Side-chain replacements in a minibinder against LptB

The target is the lipopolysaccharide export system ATP-binding protein LptB from Actinomycetota.

Target sequence: MSVLEIDHLTIRFGGITALNDVSLRAGEWEIVGIIGPNGAGKTTLFNCITGFYSPTAGRVRYRGTDITEMAVHRRTALGIGRTFQNVGLVKNASVAENLATAQHLQVSYDPWAGIAGGPSTFTEERRLSERSQLILDLLDLRHVSRERVADLPYGVLKKVEIAAVLATDPDLLLLDEPGSGMGPEEALALGDTLLELRKEFGLSIVMIDHHVPLVTRVSDYVYCLNFGEVLAEGKPDDVRRHPEVARAYLGIDPEPESEPEPLAESTLVLPRVGGER

Starting sequence of the 94-residue minibinder: MSEEELAEELLEAFENATESPQEVAEKIVEENGGKETFEEVMEKYQQMYQMYAIIAVAKKLGDPKLKEEAMEQLKELLASNETYKEYFEKLAKR

Co-folded model of the target and the binder:
């Protein structure tokens, strides 16, 4: 059974269709990659999953439950976690303080958590759990645990953003361009870390990135978006080698047929990037 | 209404939210005549929502320093554009 199901998702902003009939799946313990050029609809899709955007049509299901109209905080309480790019951290607090805060966010997001969470948990919950300490170790953040977030280099801050979401104990982790700003070796090391985090914490992961090598290295299945539609999907190597995917990243329109058939003999050629959907 | 009072009303509004962040951002863009793009407003709203979540946790943990630091970040976001303060004051009074 899929953990995440997106069925025929469409969203319009005024006269512009940002997603058009997008369907995709992510299975339990799968890493699903979503690639595509900038403006392809990747971030819009994540916003629809988290409830920041309300789709015009289609459904979002999580563990069999239709969450399409569910409020953002309720989706977070169900176990959907999304990395914040450089937001969602208290700048003047330390890394450790931010993770200690994050490890309780799922409880505090639930509108009923205040009723269930008694006063007996306050003092013990200010310290990092064994889980959060393991997260810091796996992301190689232990040495900066006492540093203020405001003082961190950008690359370190990106890893802290991942750590903070993991501290909330999500079941489905949405990663928004985690390899952005990294060199090739650094991105591959992050990929290896993501595989370890998935195994250690039993995660399902959906990752958007335009850095194709990272996504194809760690993903079990890949979707390529272009112009708000699924252009191709499949195993990483098949999608990476797909001619339409290459054209989408280079901005190349599909080639016209070199010798068009007579009109009576012409068959509809399947749409290509830049020529048809 | 002071910025601190507005921030506290915003926290309650987030807790009881009936509008999506998209709907809120569309109204803000309409009210400010497009001074900011929809994407810019959405980014700010997401940041405000994240601070609301942290403040709620800080209250639960009895951590007034963390609450104050997260509240200051929220106030900075609200002050970045007068349209936010005006819109959220209206929302808080519903």
């Amino acid at each position: 059974m899929s953990v995440l199901e997106i069925d025929h998702l469409t969203i319009r902003f005024g006269g512009i269709t940002a997603l058009n009939d997008v369907s995709l799946r992510a299975g339990e313990w799968e890493i699903v990659g979503i690639i595509g050029p900038n403006g392809a609809g990747k971030t819009t899709l994540f916003n629809c999953i988290t409830g920041f955007y309300s789709p015009t049509a289609g459904r979002v299901r999580y563990r069999g439950t239709d969450i399409t109209e569910m409020a953002v905080h309720r989706r977070t309480a169900l176990g959907i976690g999304r990395t914040f790019q450089n937001v969602g951290l208290v700048k003047n607090a330390s890394v450790a303080e931010n993770l200690a805060t994050a490890q309780h966010l799922q409880v505090s997001y639930d509108p009923w958590a205040g009723i269930a969470g008694g006063p007996s948990t306050f003092t013990e919950e200010r310290r990092l759990s064994e889980r959060s300490q393991l997260i810091l170790d796996l992301l190689d953040l232990r040495h900066v645990s006492r540093e203020r977030v405001a003082d961190l280099p950008y690359g370190v801050l990106k890893k802290v953003e991942i750590a903070a979401v993991l501290a909330t104990d999500p079941d489905l982790l949405l990663l928004d361009e985690p390899g952005s700003g990294m060199g090739p070796e650094e991105a591959l090391a992050l990929g290896d870390t993501l595989l370890e985090l998935r195994k250690e914490f039993g995660l399902s992961i959906v990752m958007i990135d335009h850095h194709v090598p990272l996504v194809t290295r760690v993903s079990d299945y890949v979707y390529c978006l272009n112009f708000g539609e699924v252009l191709a999907e499949g195993k990483p190597d098949d999608v990476r080698r797909h001619p339409e995917v290459a054209r989408a990243y280079l901005g190349i329109d599909p080639e016209p047929e070199s010798e068009p058939e007579p009109l009576a003999e012409s068959t509809l050629v399947l749409p290509r990037v830049g020529g048809e959907r | 209404m002071s910025e601190e009072e507005l921030a506290e009303e915003l926290l309650e509004a987030f807790e009881n939210a009936t509008e999506s962040p998209q709907e809120v951002a569309e109204k803000i863009v309409e009210e400010n005549g497009g001074k900011e793009t929809f994407e810019e407003v959405m980014e700010k709203y997401q940041q405000m929502y994240q601070m609301y979540a942290i403040i709620a946790v800080a209250k639960k943990l009895g951590d007034p320093k963390l609450k104050e630091e997260a509240m200051e970040q929220l106030k900075e976001l609200l002050a970045s554009n007068e349209t936010y303060k005006e819109y959220f004051e209206k929302l808080a009074k519903r």

All structures and effects on binding are computed, not measured.

Leu61Tyr replaces a leucine in binder helix 3 that lies against target His104 and Glu125 and makes a backbone hydrogen bond to target Arg126. With Leu61Tyr, the mutant likely ranks alongside the parent sequence (the best design so far) in predicted binding and is not kept. Tyr61 retains only the His104 contact, so the other two appear dispensable.

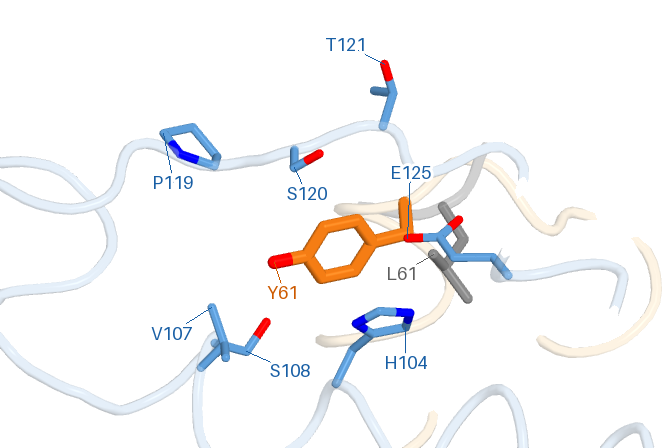
Leu61Tyr, with the old side chain in gray, the new one in orange and target residues, including His104 and Glu125, in blue. The close-ups each come from a single predicted structure, whose polar contacts are dashed; the text goes by what most predictions agree on, which may be fewer bonds.

Pro21Val + Ile54Thr + Ala56His + Val57Gln alters helices 2 and 3. Pro21 touches target Phe52, Ile54 meets target Val90 and Thr101, Ala56 grazes target Ser108, and Val57 sits against target Thr101, His104, Leu105 and Ser108. The predicted effect on binding is negative. Val21 and His56 make no stable contact, Thr54 hydrogen-bonds to the backbone of target Gly88, and Gln57 keeps only target Thr101 and Leu105. Lost nonpolar packing is a plausible cause, though no single replacement can be blamed.

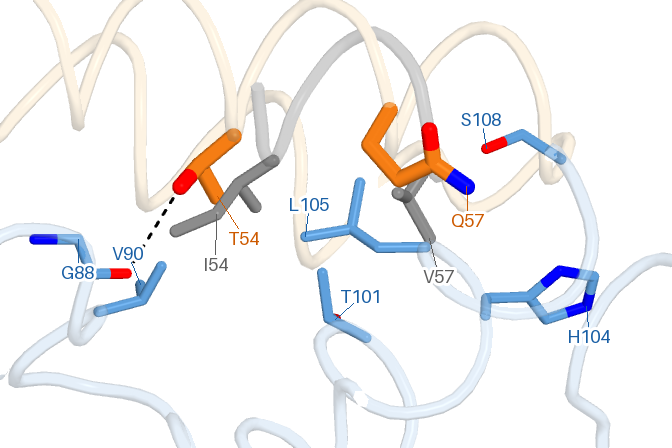
Ile54Thr and Val57Gln with target Gly88, Val90, Thr101, His104, Leu105 and Ser108.

Asp63Asn neutralizes a binder loop residue that brushes target Arg126. Where this replacement is made, modelled affinity is roughly preserved, and the parent sequence stands. The pose shifts and Asn63 lightly touches target Glu97, suggesting that the charge contributes little.

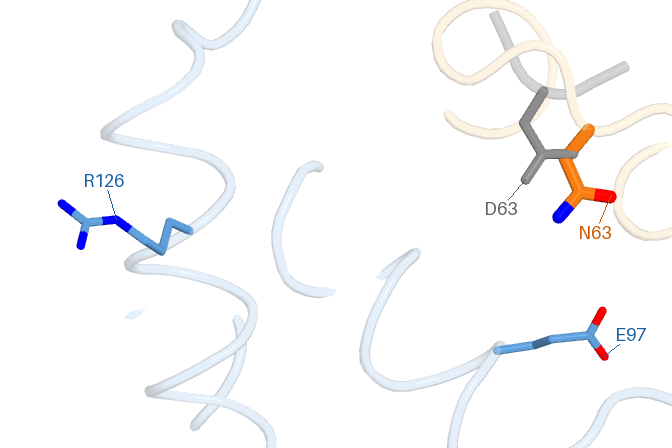
Asp63Asn with target Glu97 and Arg126.

Ala70Leu enlarges a helix 4 residue in marginal contact with target Val90. The prediction is a worse binder. Leu70 rests on that valine, but binder Ile54 loses it and binder Val57 loses target Thr101. The added bulk may push helix 3 away.

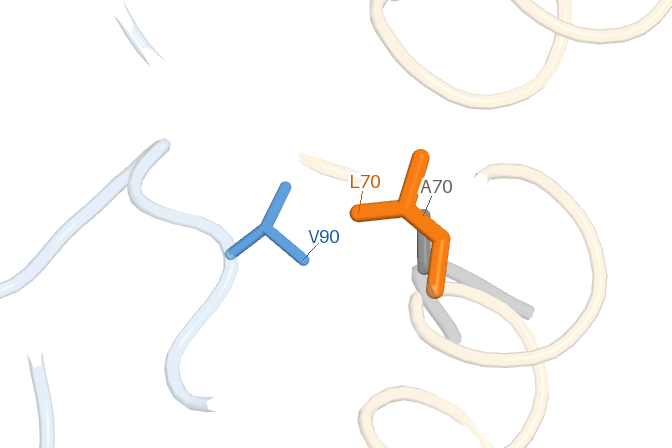
Ala70Leu with target Val90.

Lys65Arg + Lys67Tyr replaces two helix 4 lysines that have no stable target contact. With both in place, the target is predicted to be engaged better, and this mutant becomes the parent sequence. Arg65 forms a salt bridge with target Glu97, while Tyr67 stays off the interface. The charge pair is the likelier source of the gain, although neither replacement is tested alone.

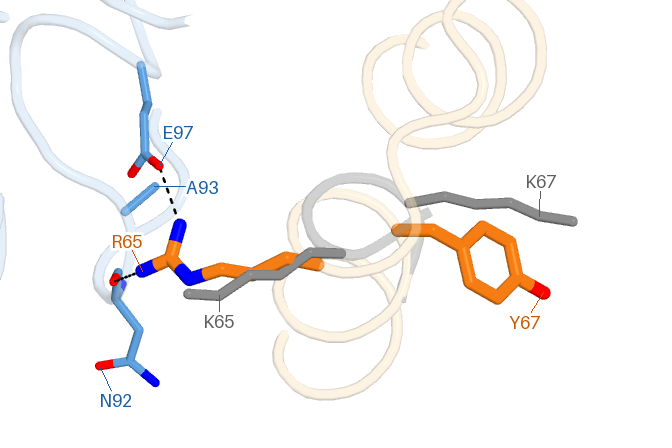
Lys65Arg and Lys67Tyr with target Asn92, Ala93 and Glu97.

Leu61Ala + Arg65Lys shortens the leucine against target His104 and reverts the arginine paired with target Glu97. The modelled interaction loses strength against the parent sequence. The pose shifts and Ala61 only skims target Phe122, whereas Lys65 keeps the salt bridge. Since tyrosine is tolerated at binder position 61, the loss may reflect a side chain too short to reach His104, though the reversion could contribute.

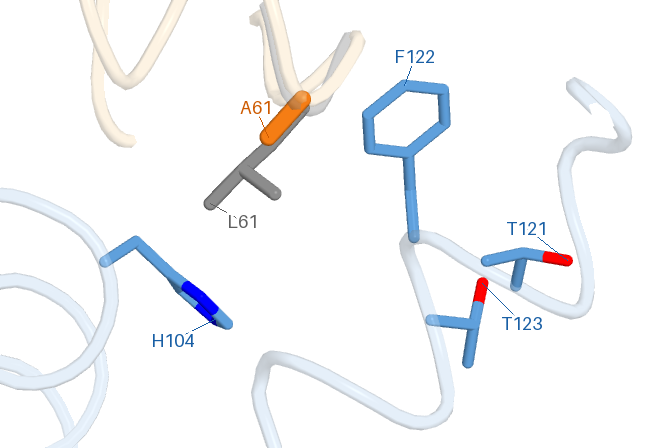
Leu61Ala with target His104, Thr121, Phe122 and Thr123.

Gln46Met replaces a helix 3 glutamine that hydrogen-bonds to target Asn47 and lies against target Phe52 and Phe84. With Gln46Met, the binder is expected to rank below the parent sequence. Methionine keeps both aromatic contacts but loses the hydrogen bond, which suggests that the amide matters as well as the packing.

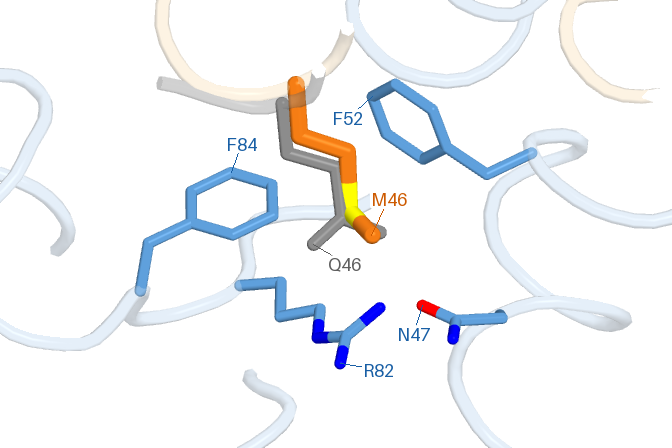
Gln46Met with target Asn47, Phe52, Arg82 and Phe84.

Pro21Ile + Gln73Arg changes the proline on target Phe52 and a helix 4 glutamine that hydrogen-bonds to the backbone of target Leu89 and Lys91. The computed effect on binding is strongly negative. Neither new residue holds a target contact. Arginine probably cannot mimic an amide that both donates and accepts hydrogen bonds, and isoleucine, like valine earlier, misses Phe52. Either loss could dominate.

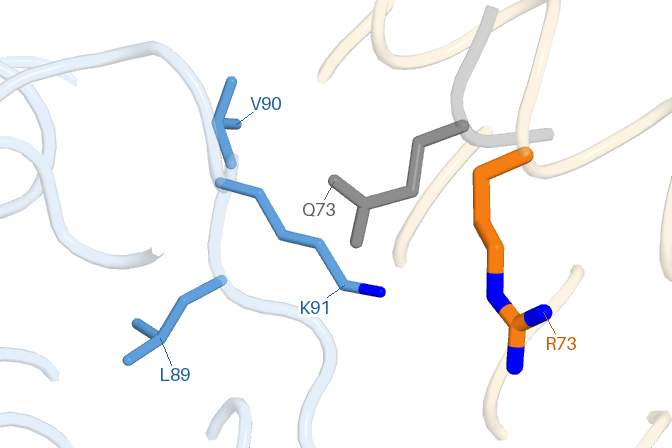
Gln73Arg with target Leu89, Val90 and Lys91.

Phe38Leu removes a helix 3 ring that sits against target Phe13 and Tyr53. Where this replacement is made, predicted affinity climbs, and Leu38 joins the parent sequence. Leucine touches the same two residues. A smaller hydrophobic group may fit their rings more easily, but the contacts alone do not explain the gain.

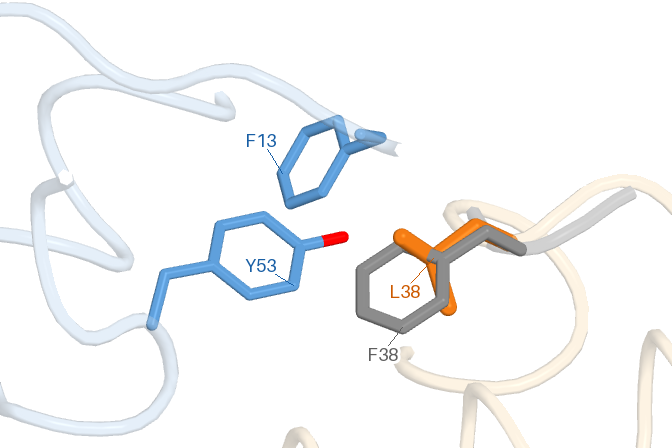
Phe38Leu with target Phe13 and Tyr53.

Leu66Gln + Ala70Arg alters helix 4, where Leu66 meets target Thr101 and Ala70 grazes target Val90. The result is predicted to be a far worse binder. In a shifted pose, Gln66 scarcely reaches target His104 and Arg70 lies on Thr101. Binder Gln50 loses target Phe84 and Gly88, and binder Ile54 loses Val90. Long polar groups seem to fit poorly in this closely packed region.

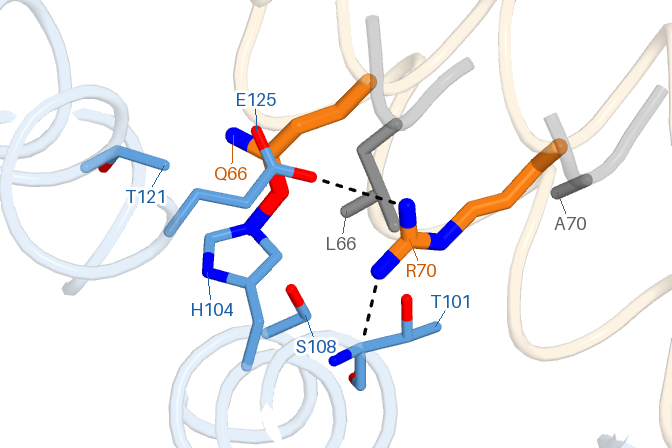
Leu66Gln and Ala70Arg near target Thr101 and His104, with the old binder overlaid on the new pose.

Glu69Leu replaces a helix 4 glutamate that hydrogen-bonds to target Asn92. With Leu69 in place, the target is engaged about as well in the model, and the parent sequence is unchanged. Leucine lies against target Asn92 and Ala93, so added packing may offset the lost hydrogen bond.

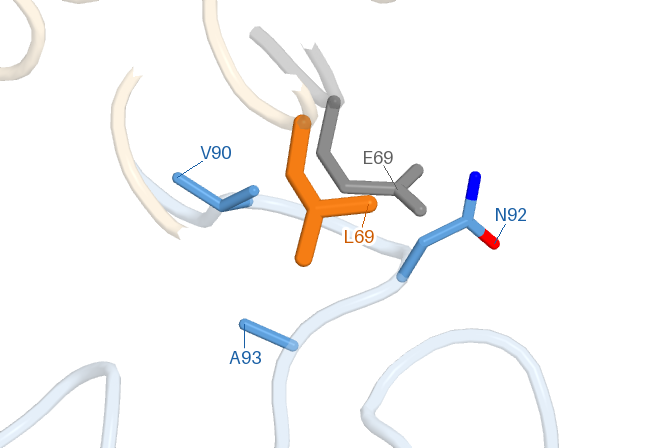
Glu69Leu with target Val90, Asn92 and Ala93.

Glu69Asp + Ala70Leu shortens the same partner of target Asn92 and enlarges the alanine beside target Val90. The predicted interaction loses strength against the parent sequence. Asp69 forfeits the hydrogen bond, and Leu70 again takes Val90 while binder Ile54 loses it. This echoes Ala70Leu alone and supports crowding as a cause.

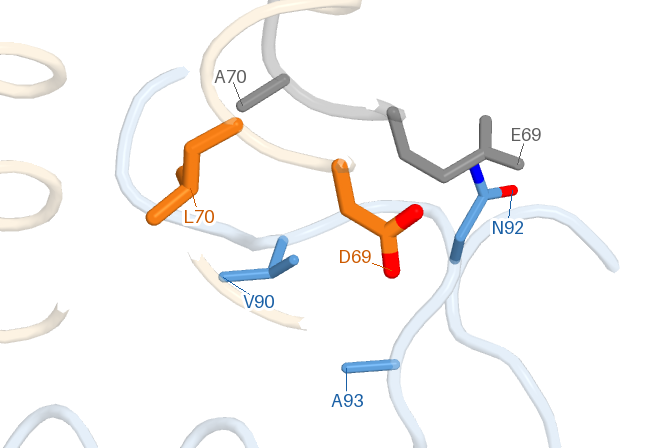
Glu69Asp and Ala70Leu with target Val90, Asn92 and Ala93.

Ala13Phe + Ala58Leu + Ser80Glu + Lys93Glu changes residues in binder helices 1, 3, 4 and 5, none in lasting contact with the target. With these replacements, the binder is predicted to rank above the parent sequence, and all four are carried forward. Only Leu58 reaches the target, at Thr101. Binder Ile54 and Leu66 give up that threonine, Leu66 meets target Ala93, and binder Ala70 succeeds Ile54 on target Val90. Repacking around Leu58 plausibly helps, but the other three replacements may share the credit.

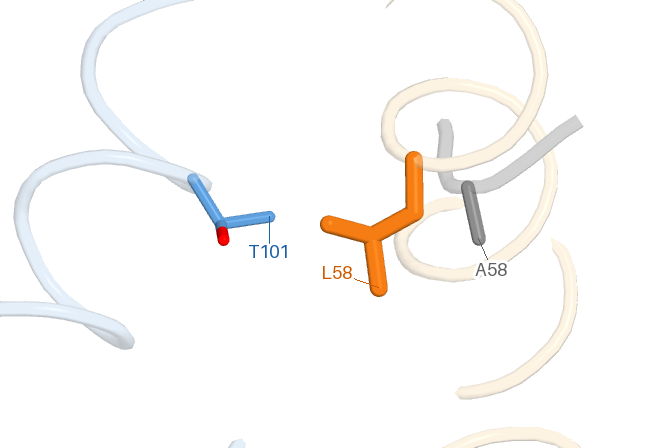
Ala58Leu with target Thr101.

Glu26Trp + Lys60Ser + Arg65Glu + Glu69Tyr spans helices 2 to 4. Glu26 brushes target Phe13, Lys60 has no stable partner, Arg65 pairs with target Glu97, and Glu69 hydrogen-bonds to target Asn92. The predicted effect on binding is negative. Trp26 meets target Phe13 and Pro271, Ser60 grazes target Gly114 and Thr121, and Tyr69 covers target Asn92 and Ala93, but Glu65 makes no contact. Because leucine at binder position 69 makes similar contacts harmlessly, the charge reversal facing Glu97 is the likeliest cause.

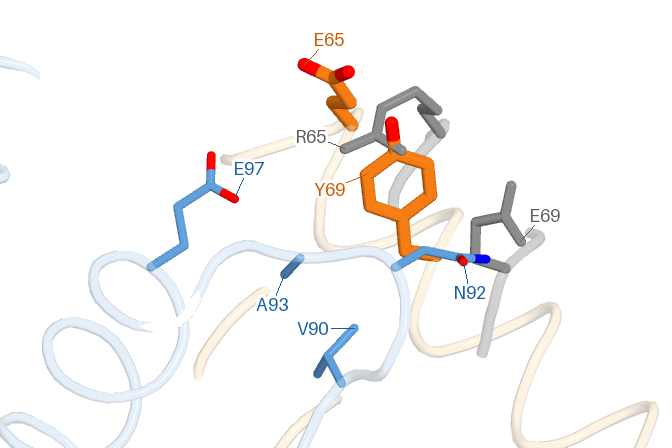
Arg65Glu and Glu69Tyr with target Val90, Asn92, Ala93 and Glu97.

Pro21Met + Gln22Tyr + Gln50Tyr + Gln73Glu replaces the proline on target Phe52 and three glutamines. Gln22 in helix 2 touches target Tyr53 and hydrogen-bonds to the target backbone at Phe52 and Ser54. Gln50 in helix 3 meets target Phe84 and Val87, and Gln73 bonds to the target backbone at Leu89 and Lys91. Where these replacements are made, computed affinity falls steeply. All four new residues touch the target, but Tyr22 loses both hydrogen bonds, Tyr50 trades Phe84 for Phe52, and Glu73 bonds to target Asn92 instead of Leu89. Extra bulk apparently cannot make up for the disrupted backbone bonding, though the individual effects are unresolved.

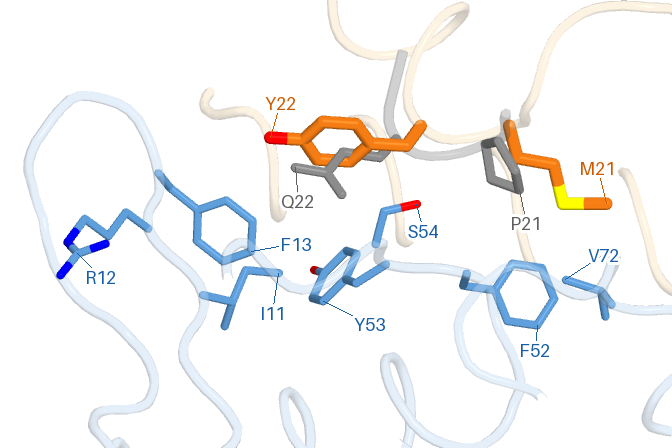
Pro21Met and Gln22Tyr with target residues including Phe13, Phe52, Tyr53, Ser54 and Val72.

The best design overall carries Ala13Phe + Phe38Leu + Ala58Leu + Lys65Arg + Lys67Tyr + Ser80Glu + Lys93Glu. It is predicted to bind far better than the starting design, and its interface is modelled with confidence.

Final sequence: MSEEELAEELLEFFENATESPQEVAEKIVEENGGKETLEEVMEKYQQMYQMYAIIAVLKKLGDPRLYEEAMEQLKELLAENETYKEYFEKLAER

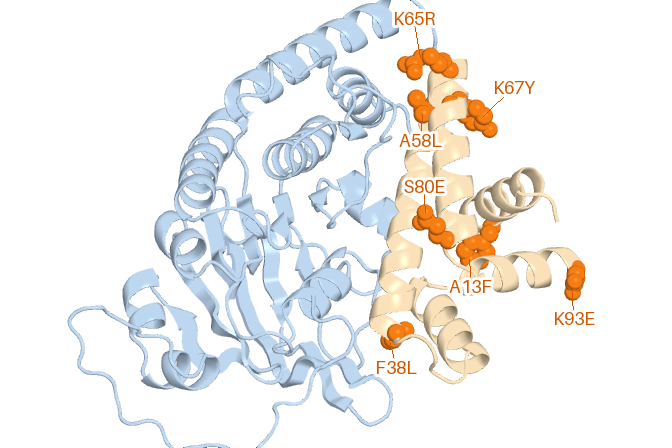
The final complex, with the target in pale blue, the binder in pale orange and side chains that differ from the start as orange spheres.

Against LptB, the predictions favor two packed patches supported by well-placed polar groups. The target's aromatic patch of Phe13, Phe52 and Tyr53 takes binder Pro21, Met42, Tyr45, Tyr49 and Leu38, where leucine is preferred to phenylalanine. The target helix bearing Thr101, His104 and Leu105 takes hydrophobic side chains at binder positions 57, 58 and 61, the last apparently needing more bulk than alanine. Glutamines are favored at binder positions 22 and 73 for bonding to the target backbone, and at 46 for target Asn47, as is arginine at 65 opposite target Glu97. Binder position 69 accepts glutamate or leucine. The predictions argue against enlarging binder Ala70 or removing the amide of binder Gln46. On the less direct evidence of combined replacements, they also disfavor replacing binder Pro21, making position 65 acidic, or putting polar side chains at positions 54, 57 and 66.